Engineering a Minibinder for 8-oxo-dGTP Diphosphatase

The target is 8-oxo-dGTP diphosphatase from Phycisphaerae.

Target sequence: MFCEYASHQQKNQLALSAMTKSVACAIIQNDVGQILIGQRQEEGSLPGYWEFPGGGVEPGELPRQAVIREVEEELGVRGVLKAEAEIITIDPRFKLHFFEVTISETPEALYHQELRWVWPKELHDFKMPPGDEPVLQRLAQEALPD

Starting binder sequence: MKITIEEYLELYKEAEEKSAEFKAFRERQKSKGNLLSEKDFKKAEEKFDKEMDKIFDKFYDFAVRVYINP

Structure prediction before any mutation:
């Protein structure tokens, strides 16, 4: 966070709030503790990069609703929320909400080129969007050596 | 304008450096060694804010492309 800049942005809080975009992403773990990631398509931005399932929060939708909708749309499975979101602020107008989500069915690659179960400490071996870095670091740290 | 991931990372470093520099400058202004008048310090703050606004507009555009409109 750029604290010297953030203090001056407080004056525009109402306008920033009205323009804020939110994205909801799912952190999904299997029985052995691997994390589900999907490979982005070759068209568009960051082609072939890997990401957590998720997408933009729609008008009239809460982030927790968006993450469940995206899990169903992209993976073909029903998700259940496990915890409150971790929020990453890239810009005062742009928030990433990372929810821990549980699934009981085998996910399908309905949107991504490929799905992969990855150990948390191996996430940094994959090209992932820069905004995800704080989450990658936390997941790697929480994956206890024992 | 559409920036690359490499340009994004460079701008991120630039923003960190500018923010750290201005924090140090603000601390010196408060101490017994004021560098600028109140008026001139306010102008320096406005210049800093304008520079950071330009960088953050690029961060926002990049985030929208990556996470919403890939």
């Amino acid at each position: 966070m750029f604290c010297e800049y953030a203090s001056h942005q407080q004056k525009n809080q109402l306008a920033l709030s009205a323009m804020t975009k939110s994205v909801a992403c799912a952190i999904i773990q299997n029985d052995v503790g691997q994390i589900l990631i999907g490979q982005r398509q070759e068209e568009g931005s960051l082609p072939g990069y890997w990401e957590f399932p998720g997408g933009g929060v729609e008008p009239g939708e809460l982030p927790r609703q968006a993450v469940i909708r995206e899990v169903e749309e992209e993976l073909g499975v029903r998700g259940v929320l496990k915890a409150e979101a971790e929020i990453i602020t890239i810009d005062p107008r742009f928030k990433l909400h990372f929810f821990e989500v549980t699934i009981s069915e085998t996910p399908e690659a309905l949107y991504h080129q490929e799905l992969r179960w990855v150990w948390p400490k191996e996430l940094h071996d994959f090209k992932m969007p820069p905004g995800d870095e704080p989450v990658l670091q936390r997941l790697a740290q929480e994956a206890l050596p024992d | 304008m559409k920036i690359t991931i490499e340009e994004y990372l460079e701008l991120y470093k630039e923003a960190e450096e500018k923010s750290a520099e201005f924090k140090a400058f603000r601390e010196r202004q408060k101490s017994k060694g004021n560098l600028l008048s109140e008026k001139d310090f306010k102008k320096a703050e406005e210049k800093f804010d304008k520079e950071m606004d330009k960088i953050f507009d690029k961060f926002y555009d990049f985030a929208v492309r990556v996470y919403i409109n890939p």

All structures and binding effects described here are computed predictions, not measurements.

Mutant 1. The edit Tyr8Phe alters a residue in the binder's first helix that rests against target Pro130. Predicted affinity for the target after this edit is reduced. The mutant cannot be placed reliably, so why losing the hydroxyl costs this design is unclear. The starting design is kept.

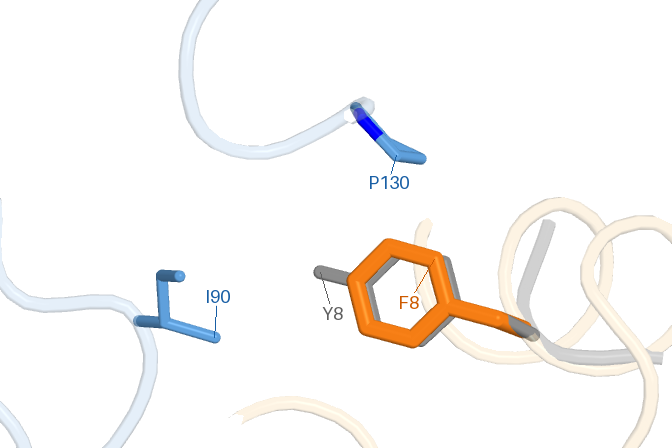
Tyr8Phe near target Ile90 and Pro130, with the old side chain gray, the new one orange and target residues blue. The close-ups each come from a single predicted structure, whose polar contacts are dashed; the text counts only contacts that most of the models share.

Mutant 2. Pro70Glu replaces the binder's last residue, which grazes target Arg40, Gly44, Ser45 and Tyr111. With this edit, the binder is expected to bind much as before. The glutamate finds no lasting partner, which may explain the indifference, and is not adopted.

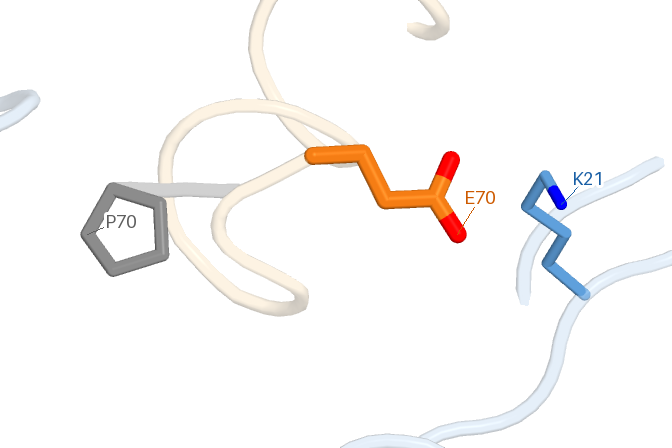
Pro70Glu with target Lys21, the old binder laid onto the new pose.

Mutant 3. Here Phe56Asn is examined, at a second-helix ring that lies against target Phe2, Tyr5, Asp91 and Pro92. Predicted binding is greatly diminished. No dependable complex emerges, probably because a small polar amide cannot replace a broad nonpolar surface among the target's rings.

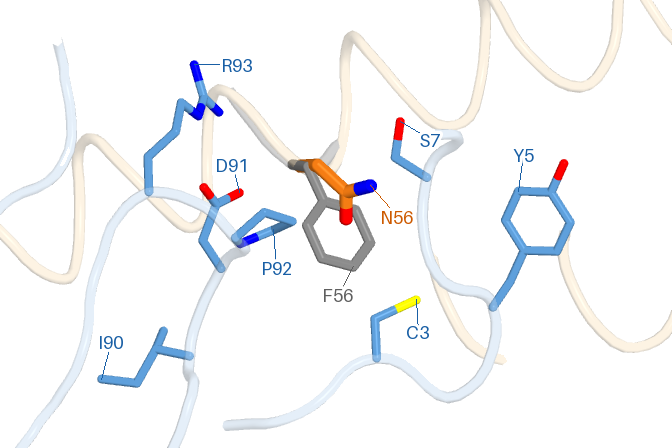
Phe56Asn among target residues including Tyr5, Asp91 and Pro92.

Mutant 4. Asp57Tyr changes a second-helix residue that forms a salt bridge with target Arg93. Applied to this binder, the edit is predicted to be detrimental to binding. The tyrosine's contacts are uncertain, but loss of the charge pair is a likely cause.

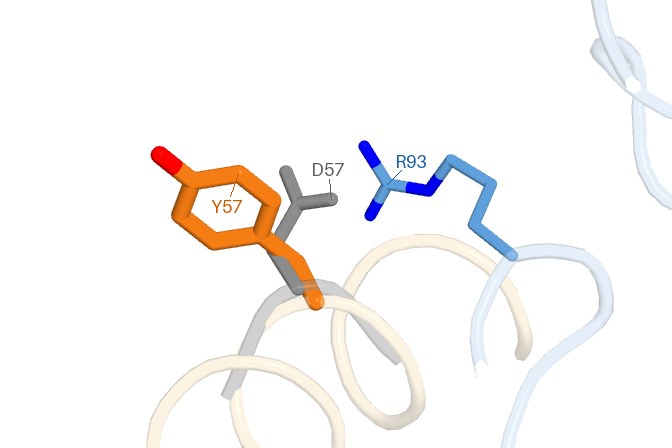
Asp57Tyr beside target Arg93.

Mutant 5. Ile5Val shortens a first-helix side chain touching target Leu46, Tyr49 and Pro130. Computed affinity after the edit is improved. Valine keeps the same partners, and binder Arg65 now nestles against target Ser45, so the smaller branched residue may let the binder seat better. This becomes the best design so far.

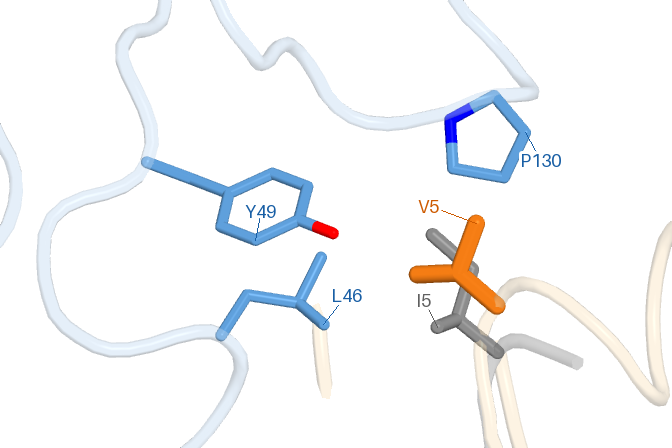
Ile5Val with target Leu46, Tyr49 and Pro130.

Mutant 6. In Tyr8Ile + Phe59Met + Ala63Leu + Tyr67Met, the original Tyr8 touches target Pro130, Phe59 grazes target Ile90, and Ala63 meets target Ile90 and Phe94. Binder Tyr67, late in the second helix, sits among target Val23, Ile90, Phe94, Leu96 and Pro129 and hydrogen-bonds to Asp132. With these edits, the binder is expected to bind far less avidly. Its placement becomes unreliable. Losing Tyr67 is a plausible cause, though no edit is isolated.

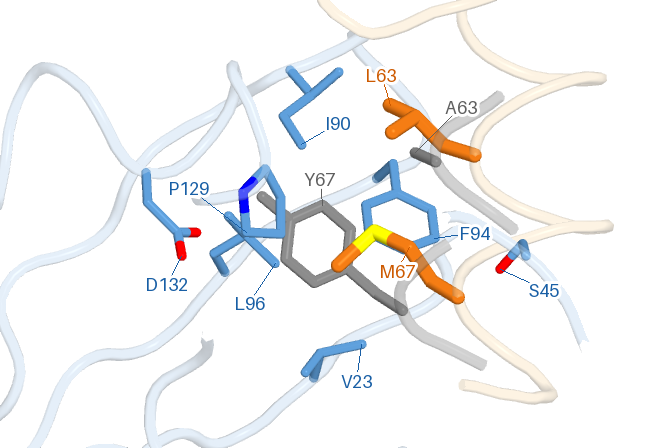
Tyr67Met + Ala63Leu laid onto the earlier pose, near target Ile90, Phe94 and Asp132.

Mutant 7. Here Ser19Phe + Asp53Leu + Tyr67Asn + Pro70Asn is examined. Binder Ser19 skims target Phe2 and Glu4, Asp53 hydrogen-bonds to target Tyr5, Tyr67 fills the pocket by target Phe94, and Pro70 lies lightly near target Arg40. Modelled binding is sharply diminished. No trustworthy arrangement is found. Asparagine probably underfills the pocket, but the other edits may share responsibility.

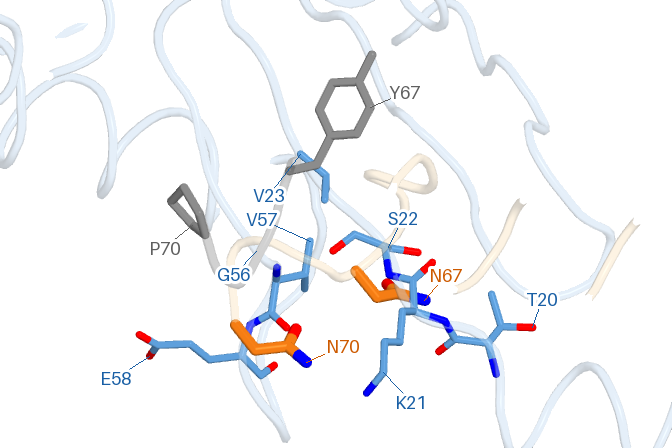
Tyr67Asn + Pro70Asn laid onto the earlier pose, with target Lys21, Val23 and Gly56.

Mutant 8. Val5Leu revisits the binder residue facing target Leu46, Tyr49 and Pro130. The edit is predicted to be strongly detrimental to binding. Leucine reaches the same partners, but binder Arg65 no longer nestles against target Ser45. This small change hardly explains so large an effect, although leucine's extra bulk and different branching may fit poorly.

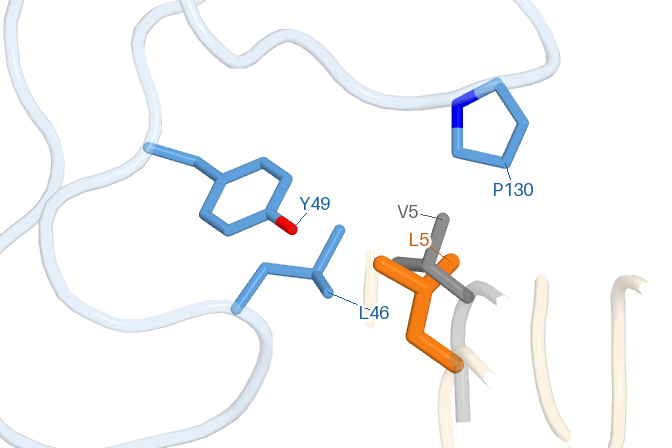
Val5Leu with target Leu46, Tyr49 and Pro130.

Mutant 9. The edits are Ser19Thr + Phe48Ser + Tyr67Val + Ile68Leu. Binder Ser19 skims target Phe2 and Glu4, Phe48 leans on target Glu4 and Tyr5, Tyr67 occupies its pocket, and Ile68 meets target Lys21, Val23 and Phe94. Predicted affinity after these edits is greatly reduced. The new contacts cannot be assigned. Removing two interface rings may be responsible, but their effects are not separated from the rest.

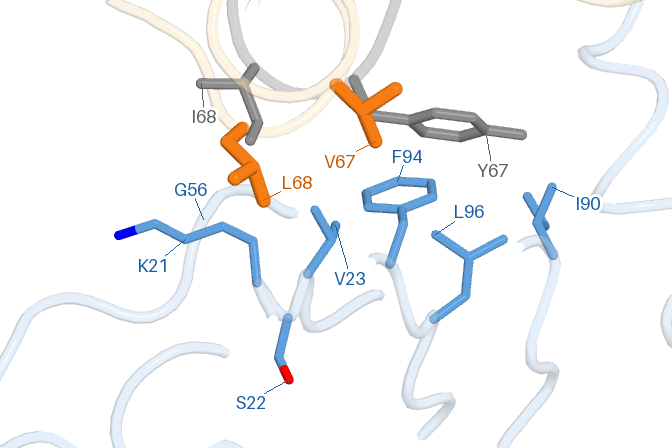
Tyr67Val + Ile68Leu near target Lys21, Val23, Ile90 and Phe94.

Mutant 10. Pro70Arg again replaces the terminal proline that grazes target Arg40, Gly44, Ser45 and Tyr111. With this edit, the binder is expected to bind more avidly. Arginine forms salt bridges with target Glu51 and Glu74, hydrogen-bonds to the backbone of Ser45 and Gly54, and lies along Arg40 and Tyr111. Reaching the acidic pair apparently outweighs the like charge of target Arg40. Arg70 joins Val5 in the best design so far.

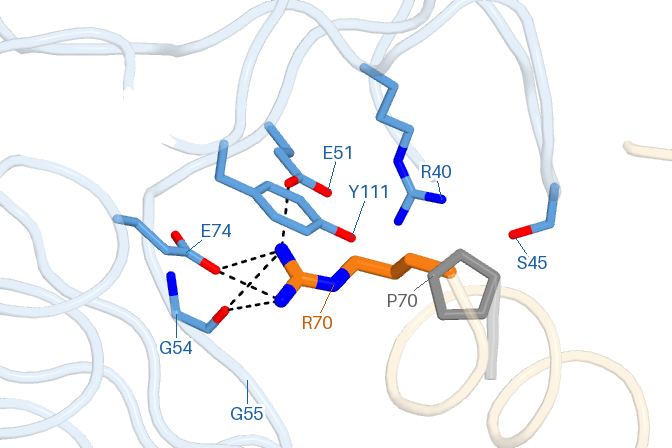
Pro70Arg with target Arg40, Glu51, Glu74 and Tyr111.

Mutant 11. Here Glu16Tyr is examined, at a first-helix residue resting on target Phe2. Computed binding is diminished. Tyrosine only brushes target Met1 and Phe2, while binder Ser19 loses target Phe2 and binder Phe48 loses target Glu4. A rigid ring may fit here less well than a flexible chain.

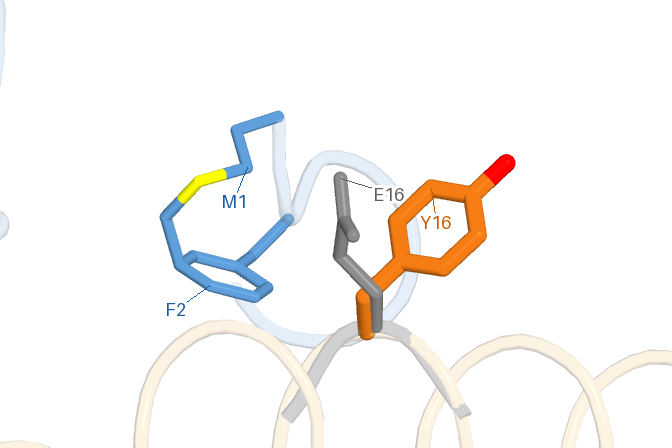
Glu16Tyr beside target Met1 and Phe2.

Mutant 12. Phe48Lys + Asp49Ala + Asp57Pro + Val64Phe alters the second helix, where Phe48 touches target Glu4 and Tyr5, Asp49 target His8, Asp57 target Arg93, and Val64 target Lys21 and Phe94. The combination is predicted to be highly detrimental to binding. The first three positions lose steady contact, Phe64 keeps only target Lys21, and binder Tyr12, Ala15 and Glu16 leave target Phe2. Proline may distort the helix besides removing a salt bridge, though its share is unknown.

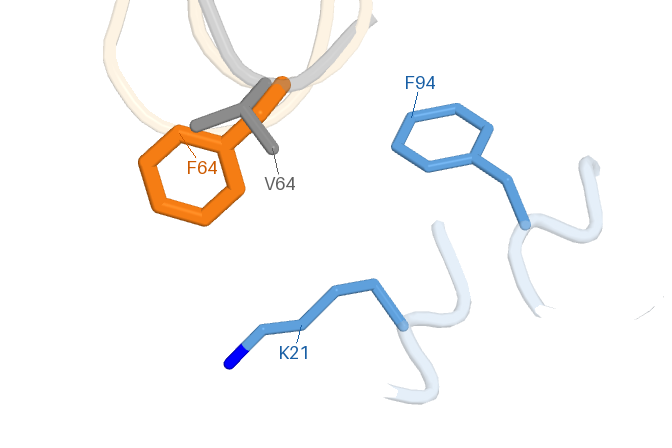
Val64Phe with target Lys21 and Phe94.

Mutant 13. The edits are Tyr12Ile + Glu16Lys + Arg65Asn + Arg70Phe. Binder Tyr12 touches target Met1 and Phe2, Glu16 touches target Phe2, Arg65 makes a backbone hydrogen bond to target Ser45, and Arg70 pairs with target Glu51 and Glu74. Modelled affinity afterward is much reduced. Lys16 and Asn65 preserve their predecessors' contacts, but Ile12 disengages and Phe70 keeps only target Arg40 and Tyr111. The losses at positions 12 and 70 are therefore the likelier causes.

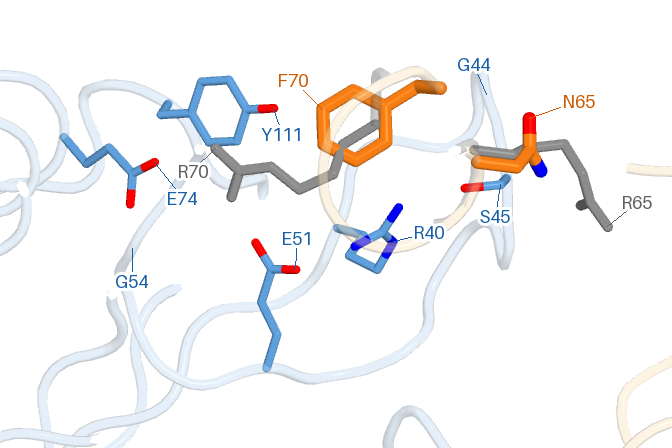
Arg70Phe + Arg65Asn near target Arg40, Ser45, Glu51, Glu74 and Tyr111.

Mutant 14. In Leu9Glu + Glu16Arg + Arg26Ala + Phe62Val, the original Leu9 brushes target Pro130, Phe62 presses against it, Glu16 meets target Phe2, and Arg26 forms a salt bridge with target Glu4. With these edits, the binder is predicted to bind far less avidly. No reliable complex results. Less nonpolar cover for target Pro130 and the lost charge pair could both contribute.

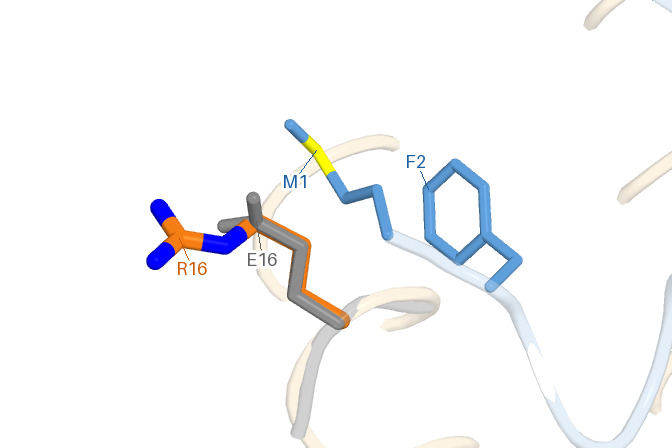
Glu16Arg laid onto the earlier pose, beside target Met1 and Phe2.

Mutant 15. Here Val66Tyr is examined. This second-helix valine touches target Leu46 and Pro129, and its backbone hydrogen-bonds to target Arg40. Predicted binding is greatly diminished. Tyrosine keeps these contacts and also leans on target Arg40 and Tyr49, but binder Tyr67 loses its hydrogen bonds to the backbone of target Gly131 and Asp132. The added bulk seems to disturb its neighbor.

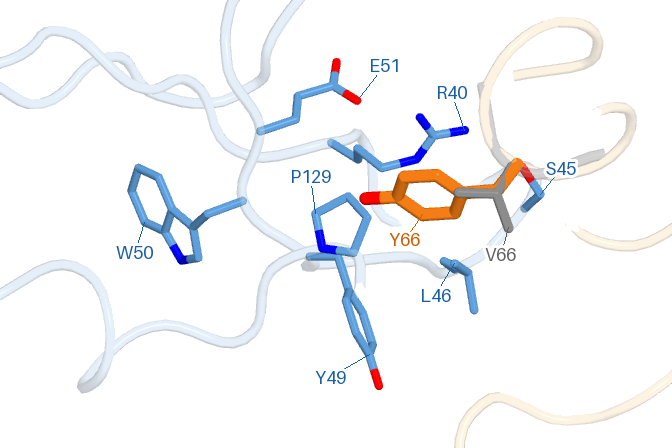
Val66Tyr with target Arg40, Leu46, Tyr49 and Pro129.

Mutant 16. The edits are Glu16Lys + Asp53Gln + Phe59Leu + Tyr60His. Binder Glu16 touches target Phe2, Asp53 hydrogen-bonds to target Tyr5, Phe59 grazes target Ile90, and Tyr60 lies against target Lys21, Asp91, Arg93 and Phe94. The combination is predicted to be beneficial for binding. His60 gives up target Lys21 but hydrogen-bonds to Asp91, Lys16 adds target Met1, Gln53 keeps its hydrogen bond, and Leu59 remains peripheral. Binder Tyr8 and Tyr12 gain target Ile90, although Val5 loses target Leu46. The new hydrogen bond may help, but this mutant alone cannot apportion credit. All four edits enter the best design so far.

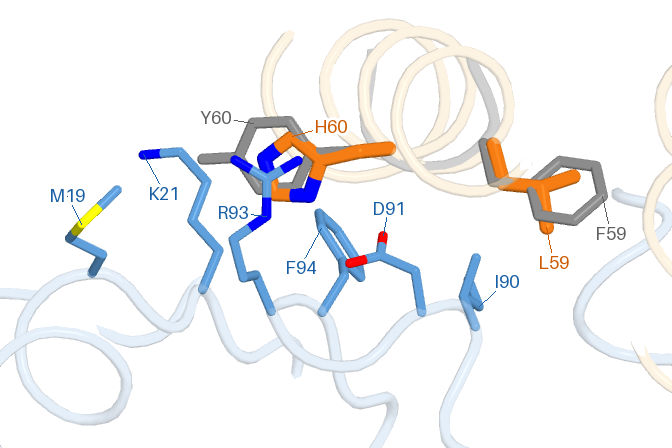
Tyr60His + Phe59Leu near target Ile90, Asp91, Arg93 and Phe94.

Mutant 17. His60Tyr reverts the binder residue that hydrogen-bonds to target Asp91 and touches Arg93 and Phe94. Computed affinity after the edit is reduced. Tyrosine touches the same residues without the hydrogen bond, and binder Tyr12 loses target Ile90. This suggests that histidine itself contributes, probably by placing a donor beside the carboxylate, and it stays.

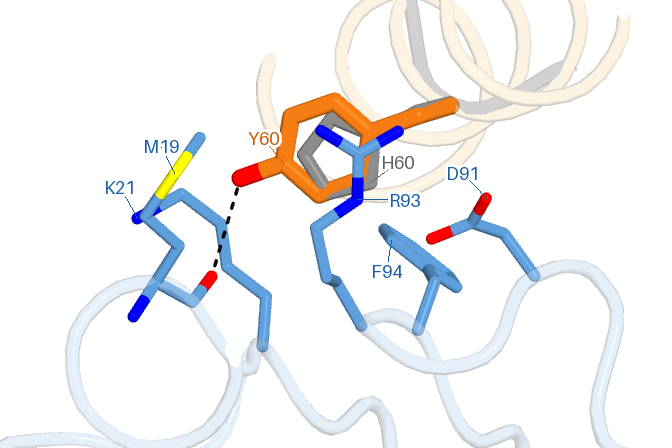
His60Tyr with target Asp91, Arg93 and Phe94.

Mutant 18. Tyr8Phe is tried again, now that binder Tyr8 touches target Ile90 and Gly131 as well as Pro130. With this edit, the binder is expected to bind about as before. Phenylalanine keeps those contacts, although binder Gln53 loses its hydrogen bond to target Tyr5 and binder Tyr67 loses target Ile90. The ring alone apparently suffices here, unlike in mutant 1, so an edit's effect can depend on its surroundings. Tyr8 is retained.

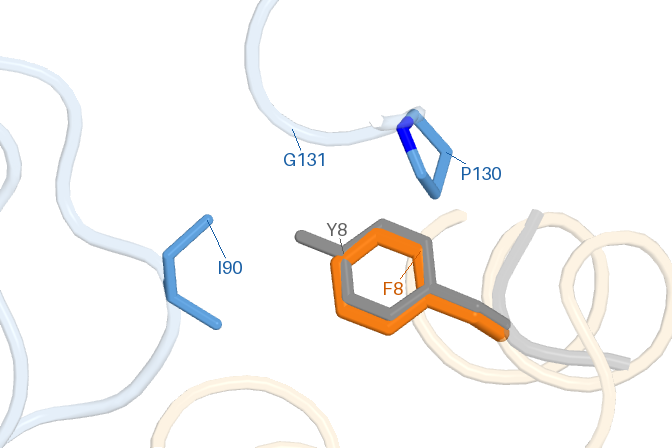
Tyr8Phe with target Ile90, Pro130 and Gly131.

The best design overall is mutant 16, which carries Ile5Val + Glu16Lys + Asp53Gln + Phe59Leu + Tyr60His + Pro70Arg. It is predicted to bind far better than the starting design, and its interface is modelled with confidence.

Final binder sequence: MKITVEEYLELYKEAKEKSAEFKAFRERQKSKGNLLSEKDFKKAEEKFDKEMQKIFDKLHDFAVRVYINR

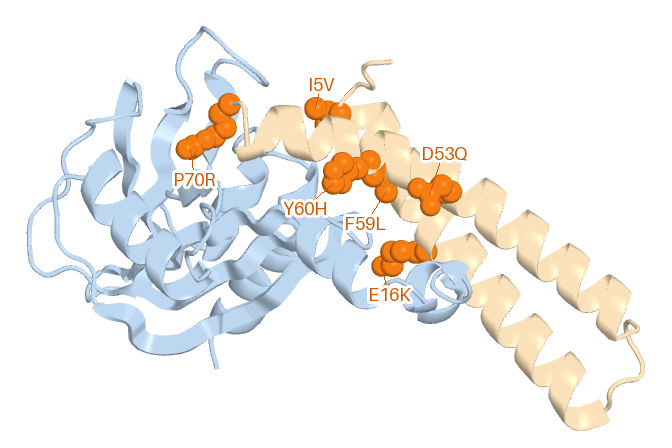
The final complex, with the target pale blue, the binder pale orange and side chains that differ from the start as orange spheres.

For this target, the predictions favor a binder whose second helix carries most of the interface. That means an aromatic Phe56 against target Phe2 and Tyr5, an acidic Asp57 opposite target Arg93, and a compact hydrogen-bonding His60 beside target Asp91. Binder Tyr67 appears to suit the nonpolar pocket edged by target Asp132, although it is only ever changed alongside other residues. The predictions also favor a small branched valine at binder position 5 and a long, positive arginine at 70 that reaches target Glu51 and Glu74. They disfavor leucine at 5, tyrosine at 16, 57 or 66, and a small polar residue at 56. Extra bulk is best avoided where it gains contacts at the expense of a neighbor's hydrogen bonds.